The target is a zinc-finger domain-containing protein from Candidatus Schekmanbacteria.

Target sequence: MMKCAEIRKLFSDFIENQTSEYDMKAVTVHIRRCMKCKEDLEKFKRTVGLIKSVGFIKPSKKFLKNLESKISSMISE

Starting minibinder: QSAEEIIENAIKEAEEKFEYLEENGKYSPESERKVLEEAFIKMLKKLRIVLGVDYDLMEKALKKVMKDENYNEEVLSVLKKAIDKLKSQ

Modelled complex:
Amino acid sequence: MMKCAEIRKLFSDFIENQTSEYDMKAVTVHIRRCMKCKEDLEKFKRTVGLIKSVGFIKPSKKFLKNLESKISSMISE
Amino acid sequence: QSAEEIIENAIKEAEEKFEYLEENGKYSPESERKVLEEAFIKMLKKLRIVLGVDYDLMEKALKKVMKDENYNEEVLSVLKKAIDKLKSQ
Repeated sequence: MMKCAEIRKLFSDFIENQTSEYDMKAVTVHIRRCMKCKEDLEKFKRTVGLIKSVGFIKPSKKFLKNLESKISSMISE
Repeated sequence: QSAEEIIENAIKEAEEKFEYLEENGKYSPESERKVLEEAFIKMLKKLRIVLGVDYDLMEKALKKVMKDENYNEEVLSVLKKAIDKLKSQ
């Protein structure tokens, strides 16, 4: 029997349908019986979407210049 | 205040401070990261309340997004640092 902490570790793979068949069933069964984990899954999905929007922040000209410098130093010895 | 507005305001605040640093000759990669980190700490505190999530759930979501190379690694690394600081409090 999987604990709530163990189920939460599977959220990332579960929402991508990338868990084993066994783990898929375990999550599905668990969230039918645990409203907290069901709520946490929906909150996880929403949080992932919000973080993706942060990851699309347009860099300032200075921020892009810093990134270009970092790449250049990695290419040069 | 919606989650989307909280994020938008944090970005605007950071952009204003970037402009200040540039205008005053204080812009550097280090000052840029510090400004962004501070904005993200304020943002995450507000998001925690509005979304009803803890910082552990936020960290798990961030780690998932960080696996996808389509997103800005530098921005997300600063977000990771902000979450780590909040979890240590």

All structures and binding effects here are computed estimates that only experiments could confirm.

Q: In round 1, do the binder substitutions E4->L, E32->Q and A61->L push affinity up or down?

A: Down sharply, in the prediction, and no reliable complex emerges. In the starting design, our reference, E4 touches the target's L50 and E32 hydrogen bonds to its S60. A61, in helix 3, sits against target F44, T47 and V48. Leucine may be too large for that spot, though any of the three changes could contribute.

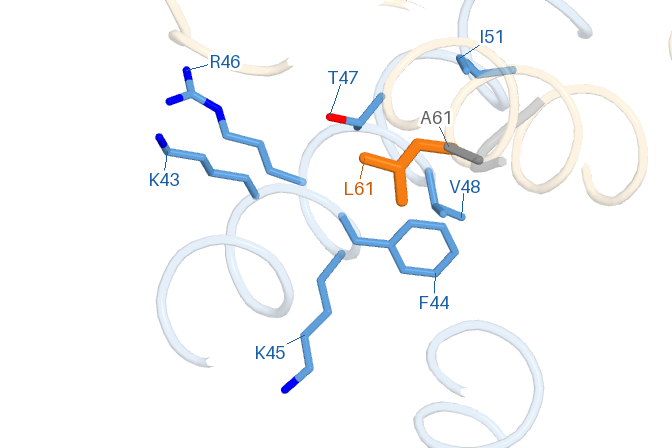
A61->L overlaid on the reference pose near target F44, T47 and V48, with the old side chain gray, the new one orange and target residues blue. Here and below, any dashes link polar atoms that lie close in one sampled model; the text goes by what most predictions agree on, which may be fewer bonds.

Q: With L51->W and K64->Y in round 2, does the binder become less sticky?

A: Yes, it is predicted to be less sticky. The tryptophan in helix 2 keeps target L50 and adds R46 and I75. In helix 3, tyrosine trades the lysine's salt bridge with target E16 for a hydrogen bond and loses F44. The binder's E4 and I7 also lose contacts, so the bulky rings may disturb the surrounding fit.

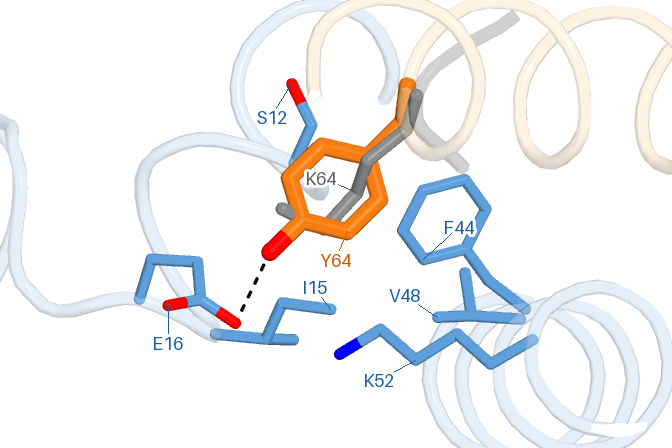
K64->Y near target S12, I15 and E16, with the old binder overlaid on the new pose.

Q: Is binding preserved with L57->F, Y71->P and L79->P in round 3?

A: No, predicted binding falls steeply, with no dependable pose. In the reference, L57 lies against target F11, K43 and F44, the loop residue Y71 against K52, G55 and F56, and L79 against I51. Proline removes a broad aromatic surface at 71 and probably distorts helix 4 at 79, which leaves the phenylalanine hard to judge.

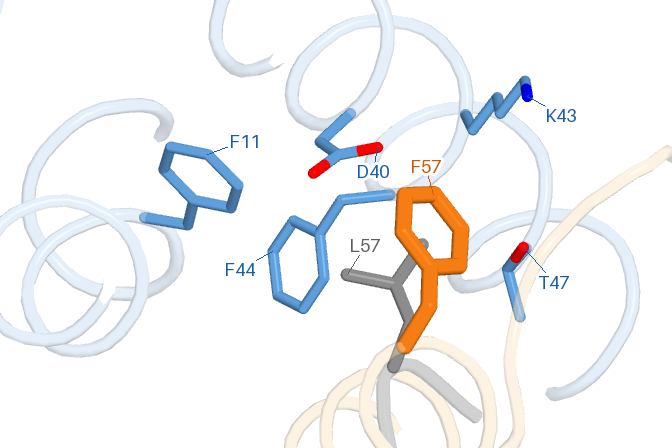
L57->F overlaid on the reference pose near target F11, K43 and F44.

Q: Which way do E32->K and A61->M move affinity in round 4?

A: Far down, by the calculation, which cannot place the binder convincingly. Lysine reverses the charge of the residue that bonds to target S60, and methionine needs much more room than alanine against F44, T47 and V48. Crowding at binder position 61 would fit round 1 too, but both rounds also alter E32.

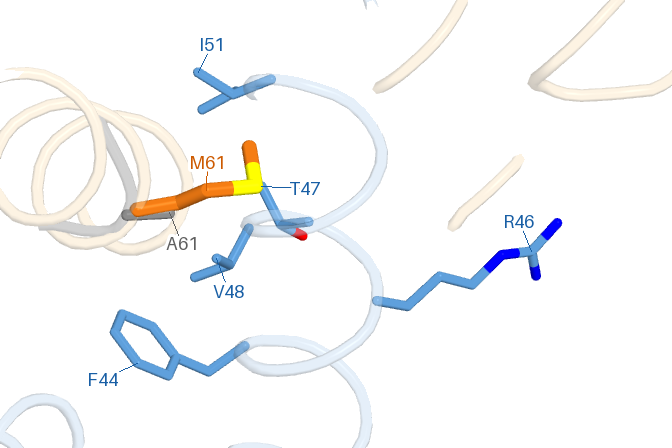
A61->M overlaid on the reference pose beside target F44, T47 and V48.

Q: Round 5 tries A14->I and E22->D. Is the binder less sticky?

A: No, it is predicted to be stickier, and this variant becomes the reference. Neither helix 1 position had a steady contact before. Now I14 reaches I57 in the target's loop, while D22 hydrogen bonds to target S60 and touches K62. The binder's Y27, M43 and V75 gain contacts as well. Better coverage of this loop is a plausible explanation, though the credit belongs to the pair.

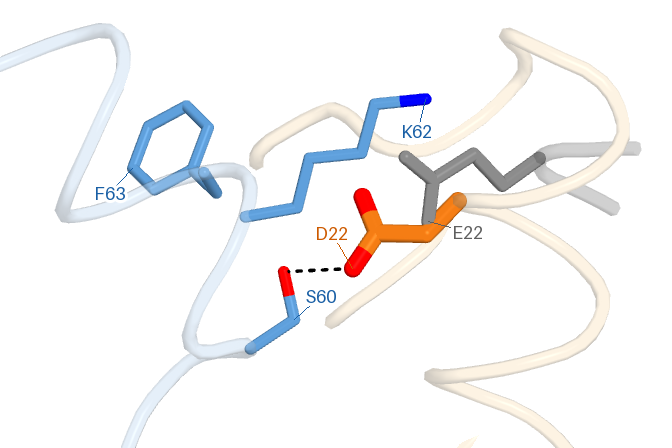
E22->D beside target S60, K62 and F63.

Q: Does binding survive A3->D, M58->Q and V65->M in round 6?

A: Poorly: predicted binding is much reduced. D3, in helix 1, forms a salt bridge with target R46, and Q58 settles against I51, which methionine only grazed. M65, also in helix 3, keeps target I51 and K52 but loses V48. The whole binder shifts, and its D22 and Y27 lose contacts with target K62 and S60. The new salt bridge apparently cannot make up for the altered fit.

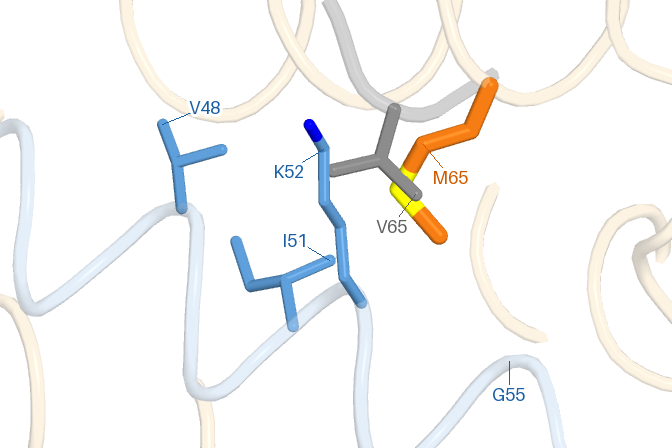
V65->M among target V48, I51 and K52.

Q: Do F40->V and G52->E raise or lower affinity in round 7?

A: They lower predicted affinity drastically, leaving no credible pose. In the reference, F40 in helix 2 covers target V54 and I57, and the backbone of G52 hydrogen bonds to target K43. Valine may be too short for that hydrophobic patch, and glutamate may resist a loop shape that glycine adopts easily.

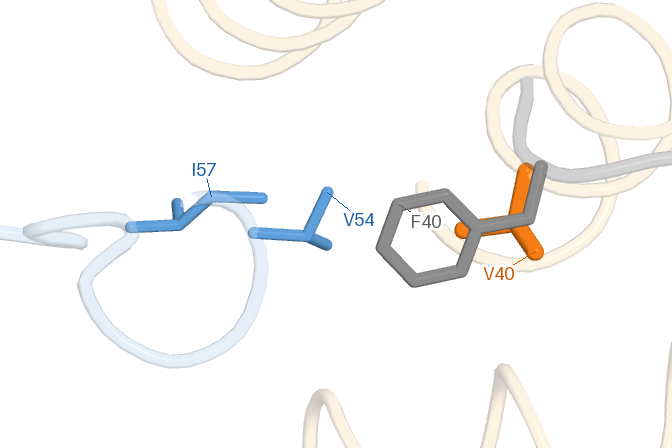
F40->V beside target V54 and I57.

Q: Does round 8, with I7->V and M58->Q, make the binder less sticky?

A: No, stickier according to the model, and both substitutions enter the reference. V7, in helix 1, keeps target L50 but gives up V54. Q58 only brushes target T47 and I51, as methionine did. The binder's L57 gains target D40 while its L51 loses L50. These contacts don't explain the gain, but the result suggests that M58->Q was not the main trouble in round 6.

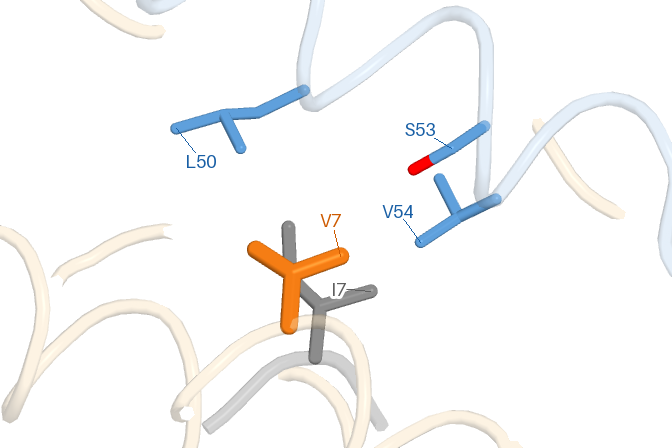
I7->V near target L50, S53 and V54.

Q: Is binding preserved in round 9, with F40->P and V65->L?

A: No, it is predicted to drop heavily, and the pose is unresolved. Proline takes away the ring that covers target V54 and I57 and is likely to disrupt helix 2. Leucine lengthens a side chain already resting on target V48, I51 and K52, but its effect cannot be separated from the proline's.

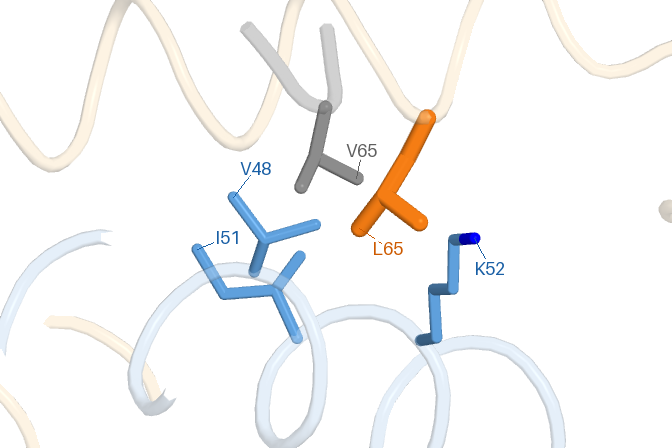
V65->L near target V48, I51 and K52.

Q: In round 10, do K60->M, K64->L and E73->S send affinity up or down?

A: Up, in the prediction, making this the new reference. In helix 3, K60 lay beside target R8, K9 and F44, whereas M60 rests on S12 and F44. L64 keeps target I15, E16 and V48, giving up S12, F44 and the salt bridge to E16. Position 73, in helix 4, has no steady contact either way.

The binder's D54 also gains a salt bridge with target R8, although G52 loses its hydrogen bond. Uncharged side chains plausibly suit this partly hydrophobic face, and removing K60 may ease repulsion from target R8 and K9.

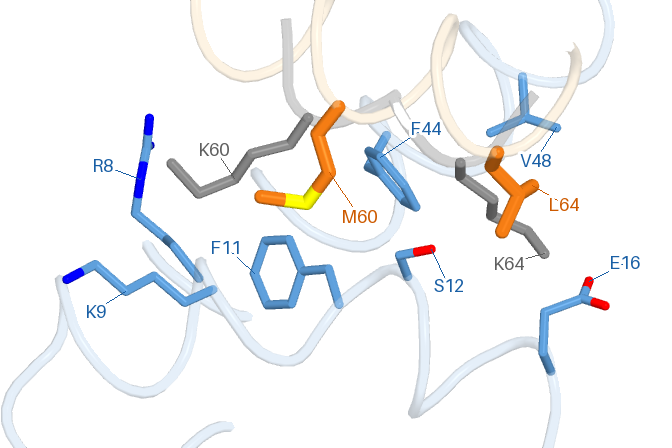
K64->L and K60->M near target R8, S12, E16, F44 and V48.

Q: With E15->M and D22->E in round 11, is the binder any less sticky?

A: No, it is modelled as about equally sticky, so the reference stays. M15, in helix 1, skims target I57 and K58, where glutamate had no steady contact. D22 by now only grazes the target, while E22 touches K62 and hydrogen bonds to S60 and the backbone of F63. Such bonds at the edge may be worth little because water competes for them.

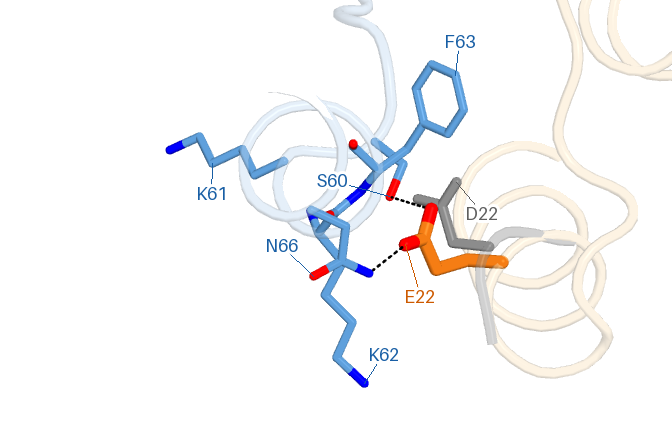
D22->E near target S60, K62 and F63.

Q: Does binding hold up under E32->A and N72->F in round 12?

A: No, the computed loss is large. E32, in helix 2, lay against target P59 and F63 and bonded to the backbone of S60. The loop residue N72 hydrogen bonded to the backbones of target G55 and I57. Neither replacement keeps a steady contact, the binder shifts, and its F40 and V75 lose target I57. Together, the two original residues seem to hold the target's loop in place.

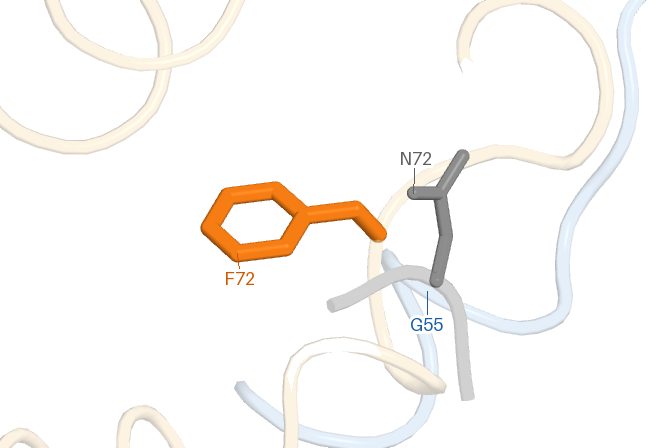
N72->F near target G55, with the old binder overlaid on the new pose.

Q: Does affinity rise or fall with D22->I and F40->L in round 13?

A: Neither, the prediction suggests, and the reference is unchanged. I22 replaces the aspartate's glancing contacts with packing against target F63. L40 loses target I57 and scarcely reaches V54. A gain may offset a loss here, or leucine may simply retain enough hydrophobic bulk at position 40.

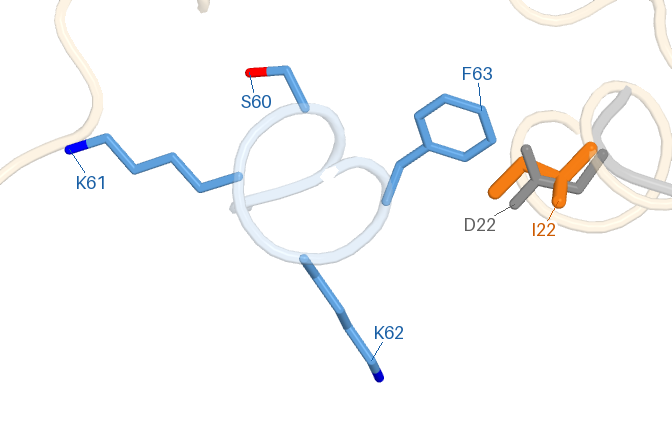
D22->I beside target S60, K62 and F63.

Q: Round 14 brings L36->F and L57->D. Does the binder become less sticky?

A: Yes, predicted binding weakens. F36, in helix 2, sits more fully on target I57 than leucine did. D57, in helix 3, forms a salt bridge with target R8, but the leucine's packing against F11 disappears, as does the bridge from binder D54 to R8. The variant seems to swap one salt bridge for another at the cost of a hydrophobic contact.

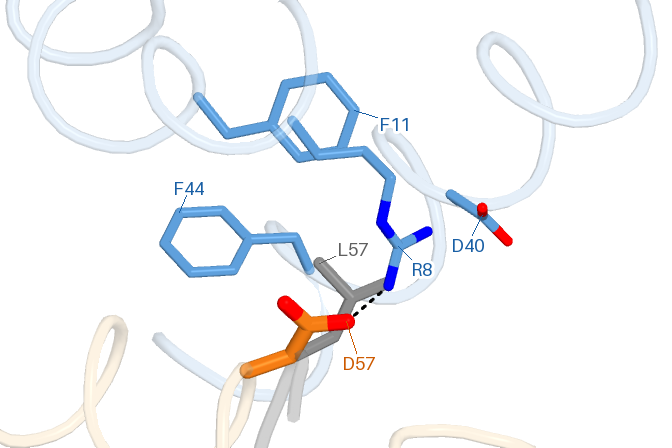
L57->D near target R8, F11 and F44.

Q: Is binding preserved with E32->L and Y55->D in round 15?

A: Yes, it is essentially preserved in the model, and the reference stands. L32 keeps target F63 while losing P59 and the hydrogen bond to S60. Position 55, in helix 3, has no steady contact before or after, and binder G52 regains its bond to target K43. Glutamate therefore looks replaceable at 32, so the partner substitutions may have mattered more in rounds 1, 4 and 12.

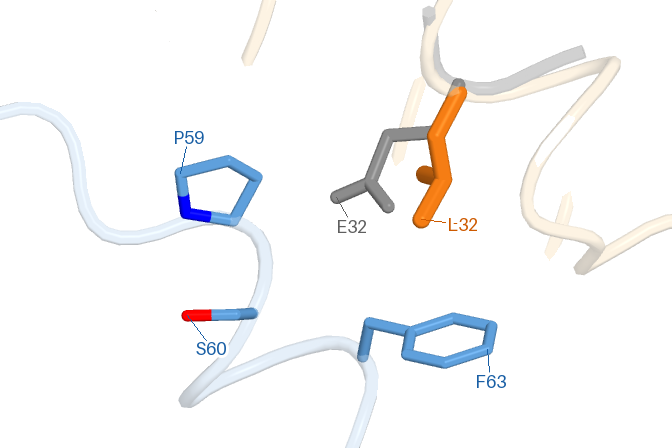
E32->L near target P59, S60 and F63.

Q: In round 16, do D54->A and L79->F move affinity up or down?

A: A long way down, as computed, with no trustworthy complex. Alanine cannot make the salt bridge from the binder's loop to target R8. In helix 4, phenylalanine may crowd the spot where leucine meets target I51. Either could be responsible.

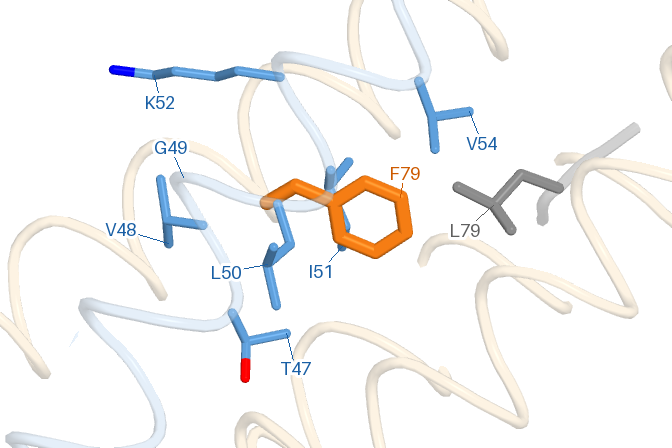
L79->F overlaid on the reference pose near target I51 and V54.

Q: Do D22->L, M43->L and N72->R leave the binder less sticky in round 17?

A: Yes, far less sticky by prediction, and no clear pose is found. Position 22 has accepted both glutamate and isoleucine, so suspicion falls more on the other two. M43, in helix 2, rests on target V54, and branched leucine may fit differently. Arginine may be too long to reproduce N72's close approach to the backbone of target G55 and I57.

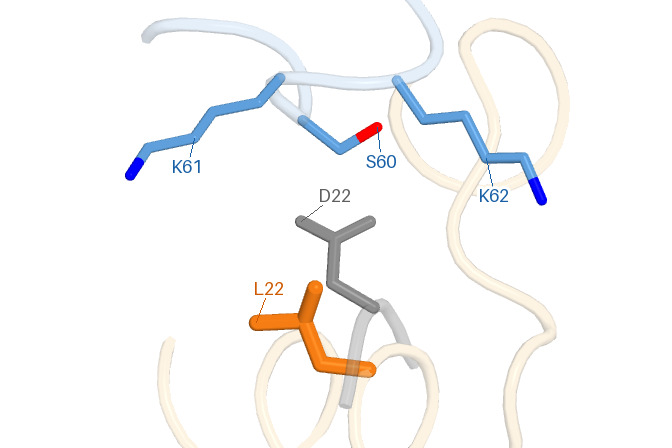
D22->L overlaid on the reference pose near target S60, K61 and K62.

Q: Is binding maintained with I14->A, M60->K and L64->K in round 18?

A: No, predicted binding is reduced. All three restore starting residues. A14 loses target I57, and K60 leaves target S12 and F44 for R8. K64 recovers its salt bridge with target E16 and touches more of the target than leucine does, yet the variant still fares worse. This supports the three hydrophobic residues as a group.

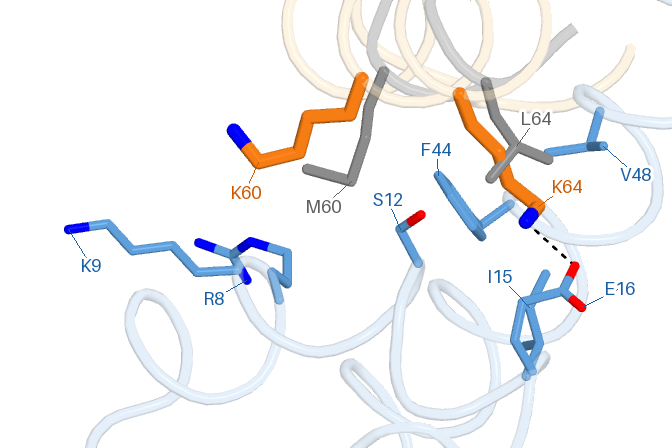
L64->K and M60->K near target R8, S12, E16 and F44.

Q: Which way do I11->Y and G52->V take affinity in round 19?

A: Steeply down, in the prediction. I11, in helix 1, rested on target I57, and G52 lightly touched target K43, but neither replacement makes a steady contact. The binder shifts, and its E4 loses a salt bridge with target R46. Tyrosine may be too bulky, or valine may strain the loop, as glutamate might have in round 7.

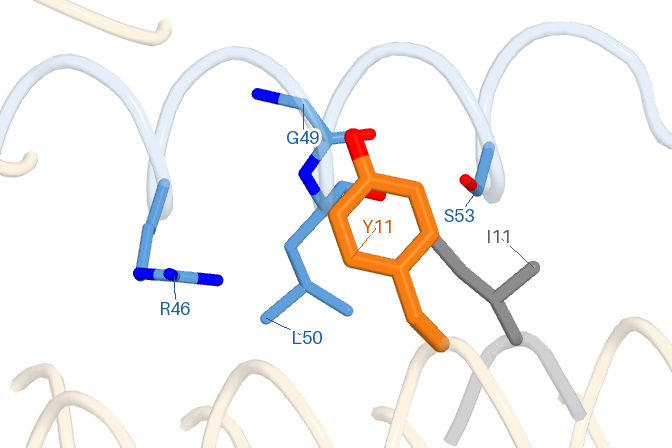
I11->Y near target R46, L50 and S53, with the old binder overlaid on the new pose.

The best design is the round 10 variant, which carries A14->I, E22->D, I7->V, M58->Q, K60->M, K64->L and E73->S. It is predicted to bind far better than the starting design, with a confidently modelled interface.

Final sequence: QSAEEIVENAIKEIEEKFEYLDENGKYSPESERKVLEEAFIKMLKKLRIVLGVDYDLQEMALKLVMKDENYNSEVLSVLKKAIDKLKSQ

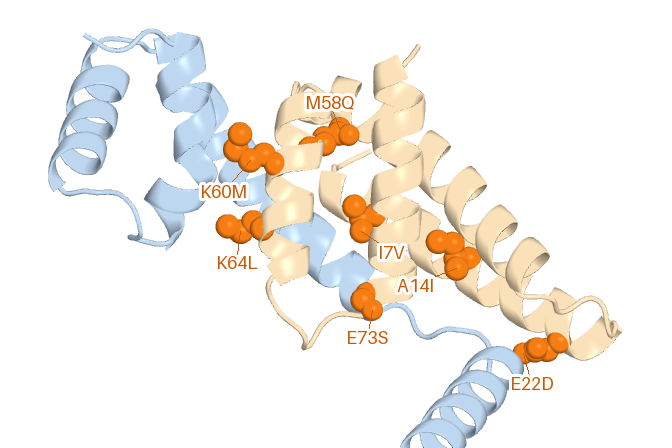
The final complex, with the target pale blue, the binder pale orange and side chains that differ from the start as orange spheres.

The predictions favor a closely fitted, mostly hydrophobic surface against the target's helices. Binder L57, M60 and L64 cover target F11, F44 and I15 respectively, and a small alanine at 61 fits against F44, T47 and V48. Binder L62, V65 and L79 surround target I51, while V7 meets L50.

Around target V54 and the following loop, they favor hydrophobic side chains at binder positions 11, 14, 40, 43 and 75, with the rings of F18, Y27 and Y71 on target P59, F63 and F56 respectively. The polar contacts worth keeping appear to be binder N72 to the loop's backbone, D54 to target R8 and E4 to R46. Positions 22 and 32 can take either acidic or some hydrophobic residues.

The predictions discourage prolines in the helices, larger residues at 61 and 65, replacing G52 or N72, and giving up hydrophobic packing for a salt bridge. Since every round combines substitutions, each of these preferences remains an inference.